# Reshaping an antibody Fv against a CARD domain-containing protein

The target was a CARD domain-containing protein from Characoidei, possibly just one domain of it: LSADELSKVRLELIARVSEAVLKDVIDGLRSSNPPVLTGREANQILQANQVQEDRVGQLVDMVYNKGDVASVLMISILEQKDKHLTEKLDPEVKMNFKLQNNIFPC

The starting binder was an antibody Fv: VH: EVQLVQSGAELKKPGESLKISCKASGYSFTVLAIVWVRQMPGEGLEWMGSISPILNLIRYSLSFEGRVTFSVDKSTTTAYLQWSSLKVSDSAIYYCARVKLRPGLGLILDPWGQGTLVTVSS VL: DIVMTQSPSSLSASVGDRVTITCRASQSSFWGQNWYQQKPGKAPKVLIYAASRLMSGIPSRFSGSGSGSHFTLTISSLQPEDFATYYCQEVQSLLLWTFGQGTKVEIK

Computed backbone of the complex, before any changes:
């Protein structure tokens, strides 16, 4: 993802992800097997940011830096918690994702 | 290299139970998801449902919810499809397939198992 | 639930013909649409993913296009090995997949 394309995904998620959905997504990413997020990373997102938009932004940034599998898992959990949420994400943004080494063997 | 090998053909009677298998070889079973697909004789592909070991989640299509059960044994890298009570209308070929991630966040079904023929007759 | 409407359900064509198969989903999805080929007695094989991206090893005569809820598979010059059944598929989520009813491409 280019910086501009990541910014578009961040903006849409910031606009649509509620506080409850954010917590559910973080819980889902912690409880995956293997986990995408550690307890420390979850606390960093929730406690180091006082503004909800910054919490969502940091979640997106952290997951993106963990690789494309982590991104797939985040989007999948988001869809489960709000099935219409990703309908408004620009499909062209995802076309620039690159498959990277990440914490999941494949 | 990566393969899904399914259990052999089954000939069953109505009311019997059945558990068919889909064994992954050549890779870790920490896979995004496994999908089950039915193909009735002379008909198209029908998504039955999906199981994600990573997310610990199962989704059944409405047509199959309550009629089949999916499970995974990570120690043997094997996915299972079960019926508690077969009907003649369950006669079909059943495929498993792996959800694979492609560049651009593309999700595809690749590879597929070879299929398991299930015949249920009185 | 998503309904996939694939057309035509069958077609007859000669070697060298241009073949076009269309698919419409009742809703668009973030994950996009795939195209599969299935020959008798064989498991399906993915040809195209994310509407237009060709899988490695698939001949360039196959192409996909479309966006939103309307998608097209084109075979620019039909070859003898292309006589098969083709399925579109929309991916609504990691766990939710929907196939079109299929298009049988037969030799004329």
């Amino acid at each position: 993802l280019s910086a501009d394309e990541l910014s578009k995904v961040r903006l849409e998620l910031i606009a649509r992800v509620s506080e409850a959905v954010l917590k559910d997504v973080i819980d889902g990413l912690r409880s995956s097997n293997p986990p995408v997020l550690t307890g420390r990373e979850a606390n960093q997102i929730l406690q180091a940011n006082q503004v909800q938009e910054d919490r969502v932004g940091q979640l997106v940034d952290m997951v993106y830096n963990k690789g494309d599998v982590a991104s797939v898992l985040m989007i999948s959990i988001l869809e489960q918690k709000d099935k219409h949420l990703t309908e408004k994400l620009d499909p062209e943004v995802k076309m620039n994702f690159k498959l990277q080494n990440n914490i999941f063997p494949c | 290299e990566v393969q899904l090998v399914q259990s052999g053909a089954e000939l069953k009677k109505p009311g019997e139970s059945l558990k068919i298998s889909c064994k992954a070889s050549g890779y870790s079973f920490t896979v995004l998801a496994i999908v089950w697909v039915r193909q009735m004789p002379g008909e198209g592909l029908e998504w039955m449902g999906s199981i994600s070991p990573i997310l610990n989640l199962i989704r059944y299509s409405l047509s199959f919810e309550g009629r089949v059960t999916f499970s995974v044994d990570k120690s043997t890298t094997t996915a299972y499809l079960q019926w508690s009570s077969l009907k003649v209308s369950d006669s079909a070929i059943y495929y498993c397939a792996r959800v694979k991630l492609r560049p651009g966040l593309g999700l595809i079904l690749d590879p597929w198992g070879q299929g398991t023929l299930v015949t249920v007759s009185s | 639930d998503i309904v996939m409407t694939q057309s035509p359900s069958s077609l007859s064509a000669s070697v060298g013909d241009r073949v076009t198969i269309t698919c419409r989903a009742s809703q668009s999805s973030f994950w996009g649409q795939n195209w599969y080929q299935q020959k008798p007695g064989k498991a399906p094989k993915v040809l195209i993913y994310a509407a237009s991206r060709l899988m490695s090893g698939i001949p360039s005569r196959f192409s996909g296009s479309g966006s939103g809820s309307h998608f097209t598979l084109t075979i620019s010059s039909l070859q003898p090995e292309d006589f098969a059944t083709y399925y579109c598929q929309e991916v609504q989520s990691l766990l939710l997949w929907t196939f079109g009813q299929g298009t049988k491409v037969e030799i004329k």

Numbering is sequential along each chain; H: and L: mark the binder's heavy and light chains, and target residues have no prefix. All structures and outcomes here were computed, not measured.

The site centred on a helical stretch from D68 to Q80, with a hydrophobic face of V69, V72, L73, I75 and I77. CDR-H3 covered the D68 end and reached F97 and L99, while CDR-H2 lay over L73, I77 and Q80 and made a backbone hydrogen bond to N33. CDR-L1 bridged from I75 to T86, L89 and K94, and CDR-L3 rested on S76.

## 1. H:L101Y and L:S93K

H:L101 in CDR-H3 lay against D68, V69, V72 and L99, and L:S93 in CDR-L3 grazed E79. The pair made predicted binding far weaker than at the start. No reliable pose emerged, though a tyrosine ring may have been too bulky for the leucine's seat. The starting design remained the current lead.

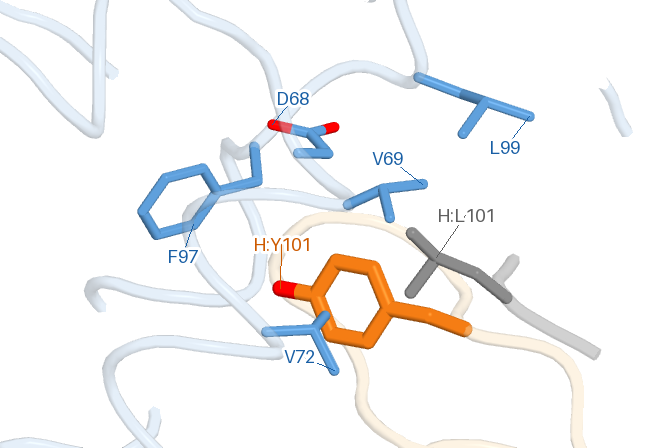
H:L101Y overlaid on the earlier pose, with the old side chain gray, the new one orange, and target residues D68, V69, V72, F97 and L99 blue. Dashes in these pictures mark polar contacts in a single prediction; the text goes by what most predictions agree on, which may be fewer bonds.

## 2. L:F30W and L:L96E

L:F30 in CDR-L1 nestled among I75, T86, L89 and K94, while L:L96 in CDR-L3 had no lasting target contact. Together the replacements improved the predicted affinity, and both were carried forward in the current lead.

L:W30 kept the old contacts, reached P91 and hydrogen-bonded to the D90 backbone, although neighbouring L:W31 lost its packing against E79. An indole offers more surface than a phenyl ring, plus an NH donor, which plausibly explains the gain. L:E96 stayed off the target, but its contribution was not isolated.

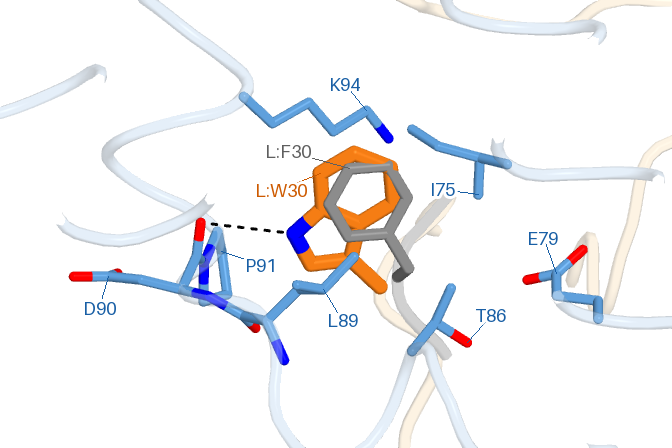
L:F30W among I75, T86, L89, D90, P91 and K94.

## 3. H:I54P, H:L105I and L:G32N

H:I54 in CDR-H2 touched L73 and made the backbone bond to N33. H:L105 in CDR-H3 contacted D68, K94 and F97, and L:G32 in CDR-L1 brushed K94. The mutant was predicted to be about as able to bind as the current lead, and was not kept.

H:P54 preserved both interactions, H:I105 moved onto M95, L:N32 still brushed K94, and L:W31 regained its packing on E79. Gains and losses may simply have cancelled.

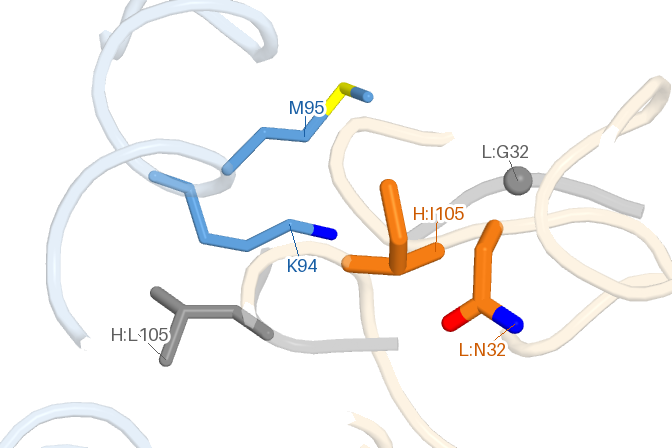
H:L105I and L:G32N near K94 and M95, with the old binder overlaid on the new pose.

## 4. H:L105P and L:R53K

H:L105 sat against D68, K94 and F97, while L:R53 in CDR-L2 only skimmed M95. With both replacements in the sequence, computed affinity was much lower. The model found no convincing placement. Proline may have distorted CDR-H3, although the lysine cannot be excluded as a cause.

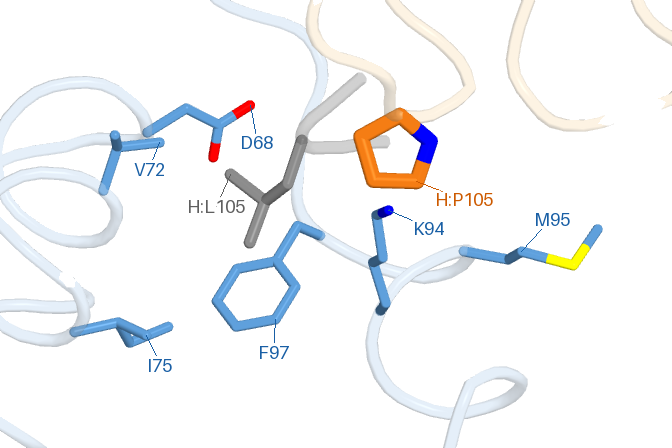
H:L105P overlaid on the earlier pose near D68, K94 and F97.

## 5. H:L105K, L:R53K and L:Q92F

The same two positions changed along with L:Q92, a CDR-L3 residue at the fringe of E79. Predicted binding was severely impaired, with no dependable pose. A positive charge at H:105 might suit D68, but it would also sit near K94 and replace a hydrophobic partner for F97. L:R53K again confounded the reading.

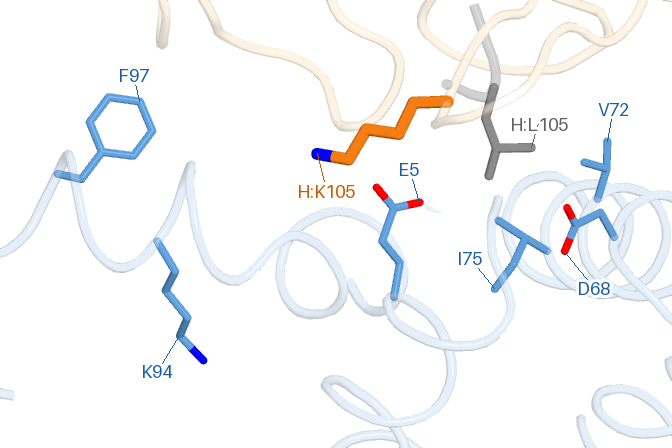
H:L105K with D68, V72, K94 and F97.

## 6. H:L32Y, H:G106D and L:S93E

H:L32 in CDR-H1 lightly touched V69 and L73, H:G106 in CDR-H3 had no steady partner, and L:S93 grazed E79. On this prediction, the trio would make binding much weaker. Without a trustworthy pose, crowding by the tyrosine and repulsion between the new carboxylates and the helix's acidic residues were only possibilities.

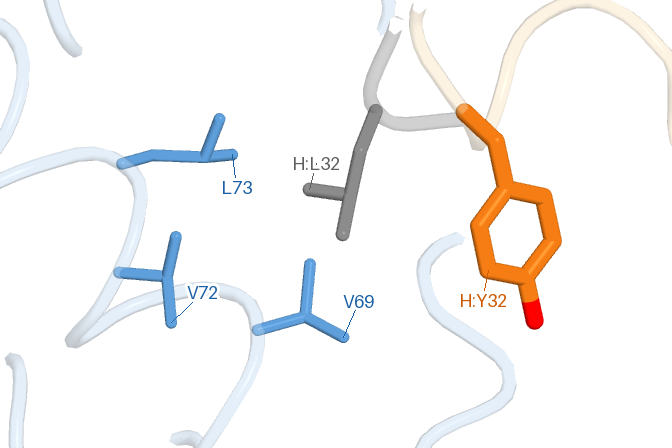
H:L32Y overlaid on the earlier pose beside V69, V72 and L73.

## 7. H:P103A, H:L105V and L:W31F

In CDR-H3, H:P103 rested on L99 and H:L105 on D68, K94 and F97. L:W31 covered V72 and I75 and hydrogen-bonded to E79 and, through its backbone, K94. The replacements made little difference to predicted binding, and the current lead stood.

The pose shifted. L:F31 held V72 and I75 without those hydrogen bonds, the smaller CDR-H3 residues made only glancing contacts, and H:L57 left Q80. New contacts may have compensated: H:N56 with the S31 backbone, H:L107 with V72, and L:Q27 with E87.

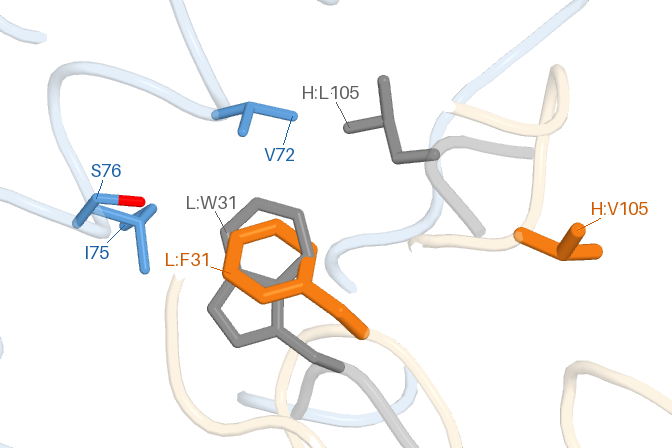
L:W31F and H:L105V near V72, I75 and S76, with the old binder overlaid on the new pose.

## 8. H:G104A and H:L107I

These CDR-H3 residues made only faint contact, H:G104 with K94 and H:L107 with V72. Introduced together, the replacements badly compromised the computed affinity, and no pose was credible. Such light contacts hardly explain the loss; perhaps the loop needed glycine's backbone freedom or could not take a β-branched residue at H:107.

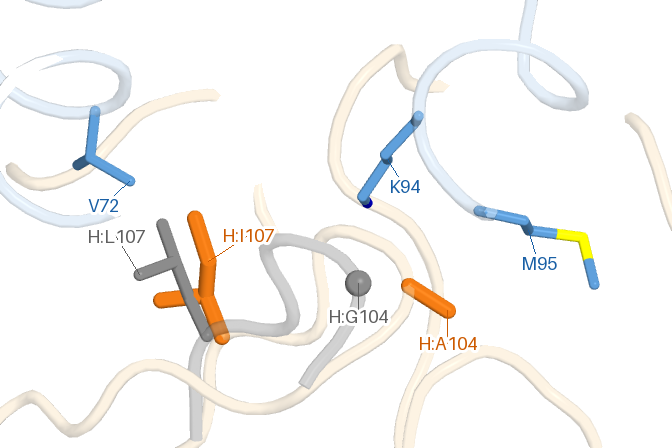
H:G104A and H:L107I overlaid on the earlier pose near V72, K94 and M95.

## 9. H:L107I, L:W30L and L:G32D

L:W30 filled the patch formed by I75, T86, L89, P91 and K94, while H:L107 skimmed V72 and L:G32 skimmed K94. This mutant was predicted to be far less able to bind, and its placement was uncertain. Losing the indole's surface and its bond to D90 was a likely cost, though either companion could have contributed.

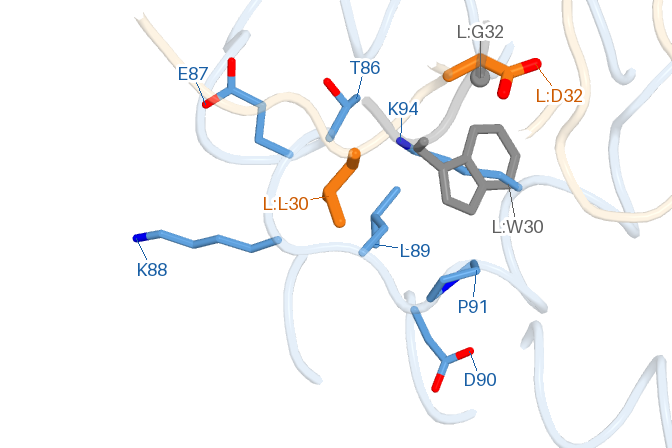
L:W30L and L:G32D with T86, L89, D90, P91 and K94.

## 10. H:I54L, L:G32P and L:L94F

H:I54 engaged N33 and L73, L:G32 lay at the edge of K94, and L:L94 in CDR-L3 leaned on S76. Once all three were replaced, expected affinity was far lower. No clear pose resulted. Proline could have bent CDR-L1 beside its two tryptophans, or phenylalanine could have crowded S76.

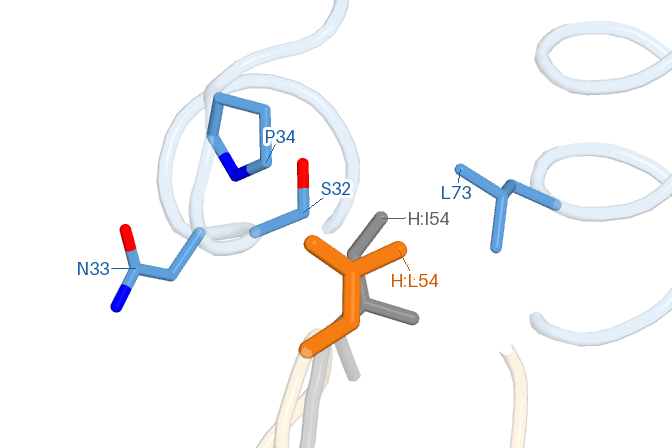
H:I54L overlaid on the earlier pose beside S32, N33, P34 and L73.

## 11. H:L101F and L:L94S

In the current lead, H:L101 sat on D68, V69 and V72, and L:L94 on S76. Modelled binding was greatly impaired, leaving no pose worth interpreting. As in mutant 1, a ring at H:101 may have fitted poorly, while serine would offer S76 less packing surface.

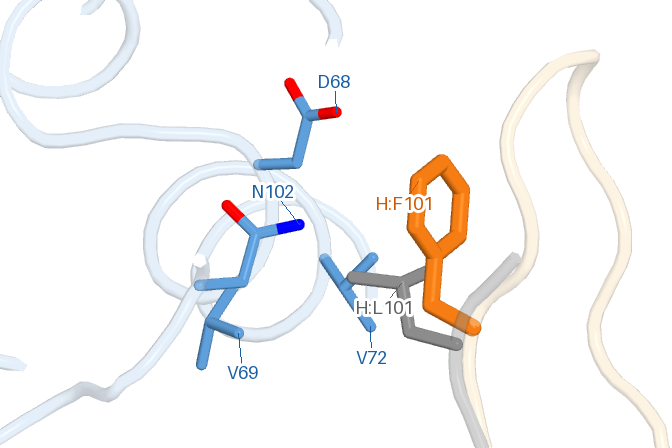
H:L101F overlaid on the earlier pose near D68, V69, V72 and N102.

## 12. H:T30V and L:S93I

H:T30 in CDR-H1 had no persistent contact, and L:S93 just reached E79. By this prediction, the two replacements would weaken binding sharply.

H:V30 brushed P34 and L:I93 packed against E79, but the pose moved. Despite new hydrogen bonds to S31 and E87, both CDR-L1 tryptophans lost their backbone bonds to K94, and H:L105 left D68. Peripheral gains apparently came at the expense of central contacts.

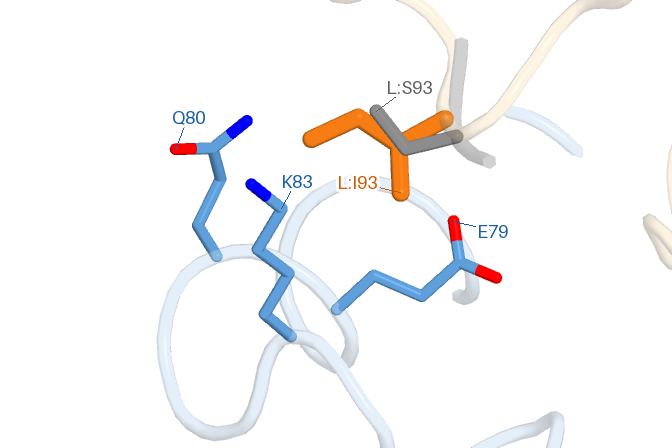
L:S93I beside E79, Q80 and K83.

## 13. H:L105Y, H:L107F and L:G32L

H:L105 contacted D68, K94 and F97, with H:L107 just touching V72 and L:G32 just touching K94. The replacements made predicted binding much weaker, and the Fv could not be placed with confidence. Three larger side chains probably overfilled the middle of the interface.

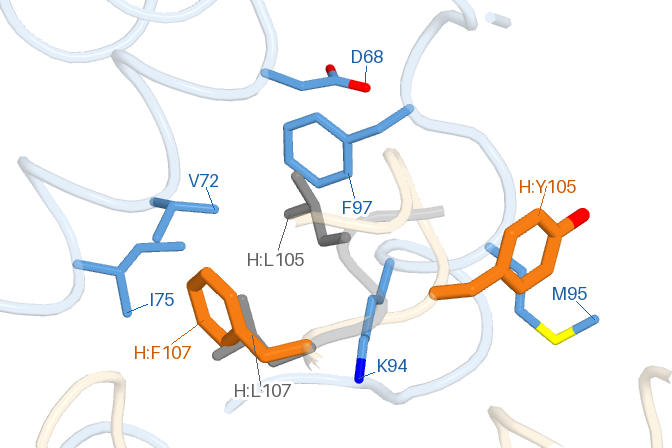
H:L105Y and H:L107F overlaid on the earlier pose near D68, V72, K94 and F97.

## 14. H:L32V, H:R59Y and H:G104N

H:L32 grazed V69 and L73, H:R59 in CDR-H2 had no regular contact, and H:G104 grazed K94. Together the replacements gave a heavily compromised affinity in the model.

H:V32 kept only a light touch on L73, H:Y59 found no partner, and H:N104 brushed K98, L99, N101 and N102. H:N56 gained a bond to the S31 backbone. These modest changes do not explain the drop, although mutant 8 had also lost the glycine at H:104.

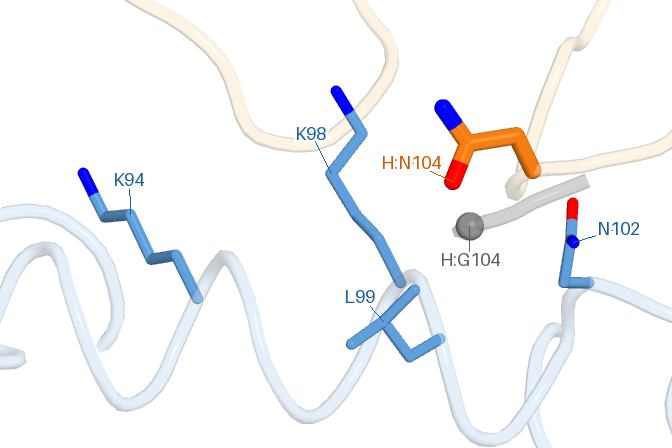
H:G104N with K94, K98, L99 and N102.

## 15. H:G106A, L:W31G and L:L94I

H:G106 made no stable contact, L:W31 covered V72 and I75 while bonding to E79 and K94, and L:L94 met S76. The mutant was expected to be much less able to bind. There was no reliable pose, but stripping an aromatic ring from the hydrophobic helix face seemed the likeliest cause.

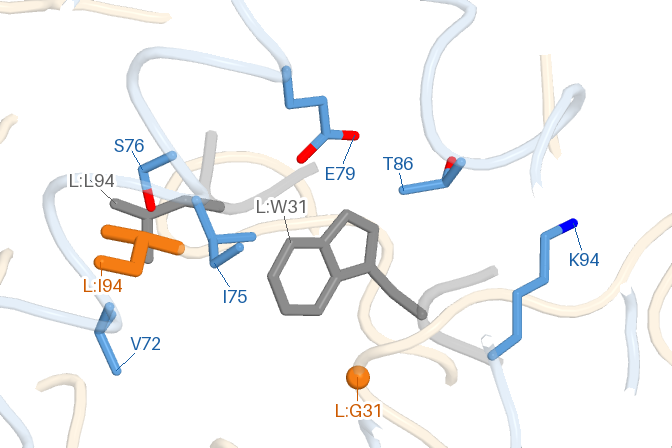
L:W31G and L:L94I with V72, I75, S76 and E79.

## 16. H:L32I, H:L57Q and H:D110L

H:L32 skimmed V69 and L73, H:L57 in CDR-H2 lay against Q80, and H:D110 in CDR-H3 had no sustained contact. With these replacements in place, predicted affinity was higher, and all three passed into the current lead.

H:I32 settled onto V69, H:Q57 hydrogen-bonded to Q80, and H:L107 now packed against V72. Isoleucine's shape may have suited the helix better, and glutamine gave the Q80 amide a polar partner. H:L110 stayed off the target but could have acted indirectly, so no single replacement can take the credit.

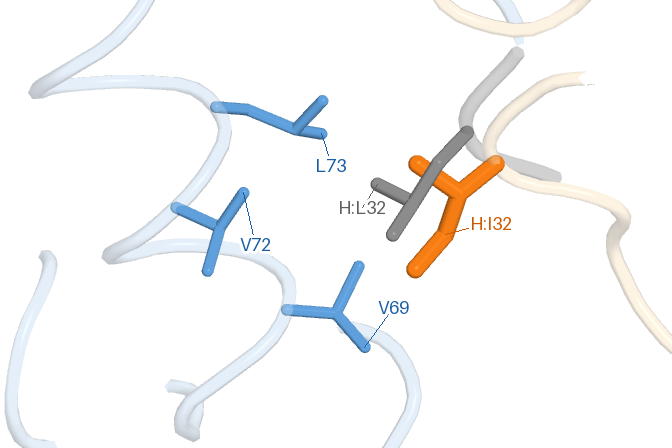
H:L32I beside V69, V72 and L73.

## 17. H:L101Y and L:G32N

In the new lead, H:L101 contacted D68, V69, V72 and L99, and L:G32 brushed K94. Predicted binding under this pair was strongly impaired.

In a shifted pose, H:Y101 kept only D68 and V72, and L:N32 had no steady contact. L:W30 gained F97, but H:P103 lost L99, H:L105 lost D68, and H:G104 lost a backbone bond to F97. Since L:G32N had been tolerated in mutant 3, the tyrosine probably dislodged CDR-H3.

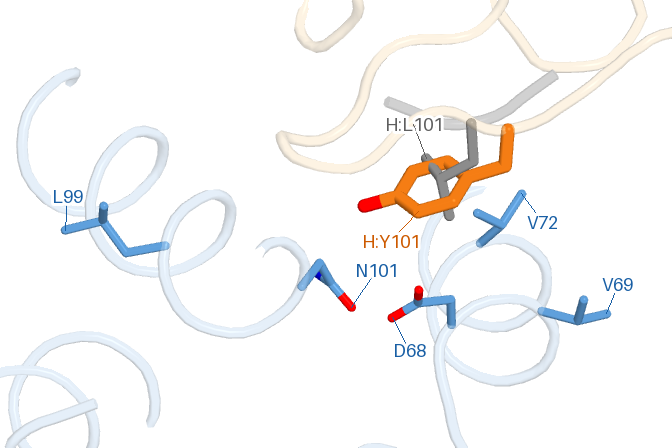
H:L101Y with D68, V69, V72, L99 and N101.

## What this target wants from a binder

The best design was mutant 16, carrying H:L32I, H:L57Q, H:D110L, L:F30W and L:L96E. It was predicted to bind far better than the start, with moderate confidence in its interface.

Its sequence was: VH: EVQLVQSGAELKKPGESLKISCKASGYSFTVIAIVWVRQMPGEGLEWMGSISPILNQIRYSLSFEGRVTFSVDKSTTTAYLQWSSLKVSDSAIYYCARVKLRPGLGLILLPWGQGTLVTVSS VL: DIVMTQSPSSLSASVGDRVTITCRASQSSWWGQNWYQQKPGKAPKVLIYAASRLMSGIPSRFSGSGSGSHFTLTISSLQPEDFATYYCQEVQSLLEWTFGQGTKVEIK

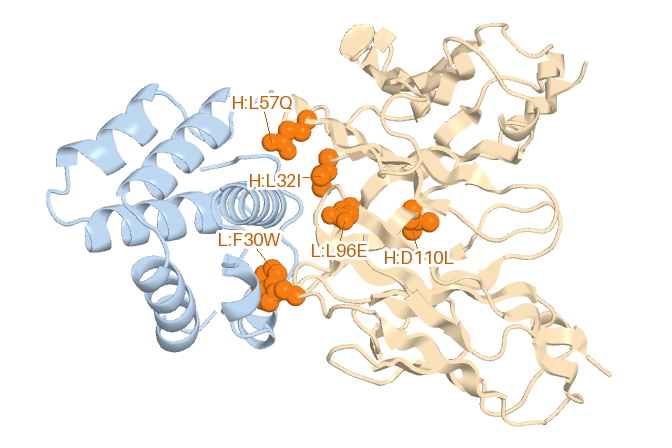
The final complex, with the target pale blue, the binder pale orange and the side chains that differ from the start as orange spheres.

The predictions favored aromatic residues in CDR-L1: tryptophan at L:30 for the patch around L89, P91 and K94, and a ring at L:31 over V72 and I75. In CDR-H3 they favored aliphatic side chains, with leucine at H:101 and H:107 and leucine, or possibly isoleucine or valine, at H:105. Glycine at H:104 and H:106 seemed worth keeping. Around this core, the preferred design put hydrophobic H:I32, H:I54, H:L55 and L:L94 along the helix, and polar H:Q57 opposite Q80.

They disfavored mutants with rings at H:101, with proline, lysine or tyrosine at H:105, without either CDR-L1 aromatic, or with L:S93 replaced. Because every mutant combined replacements, these preferences remain inferences, firmest where a pattern recurred, as it did at H:101.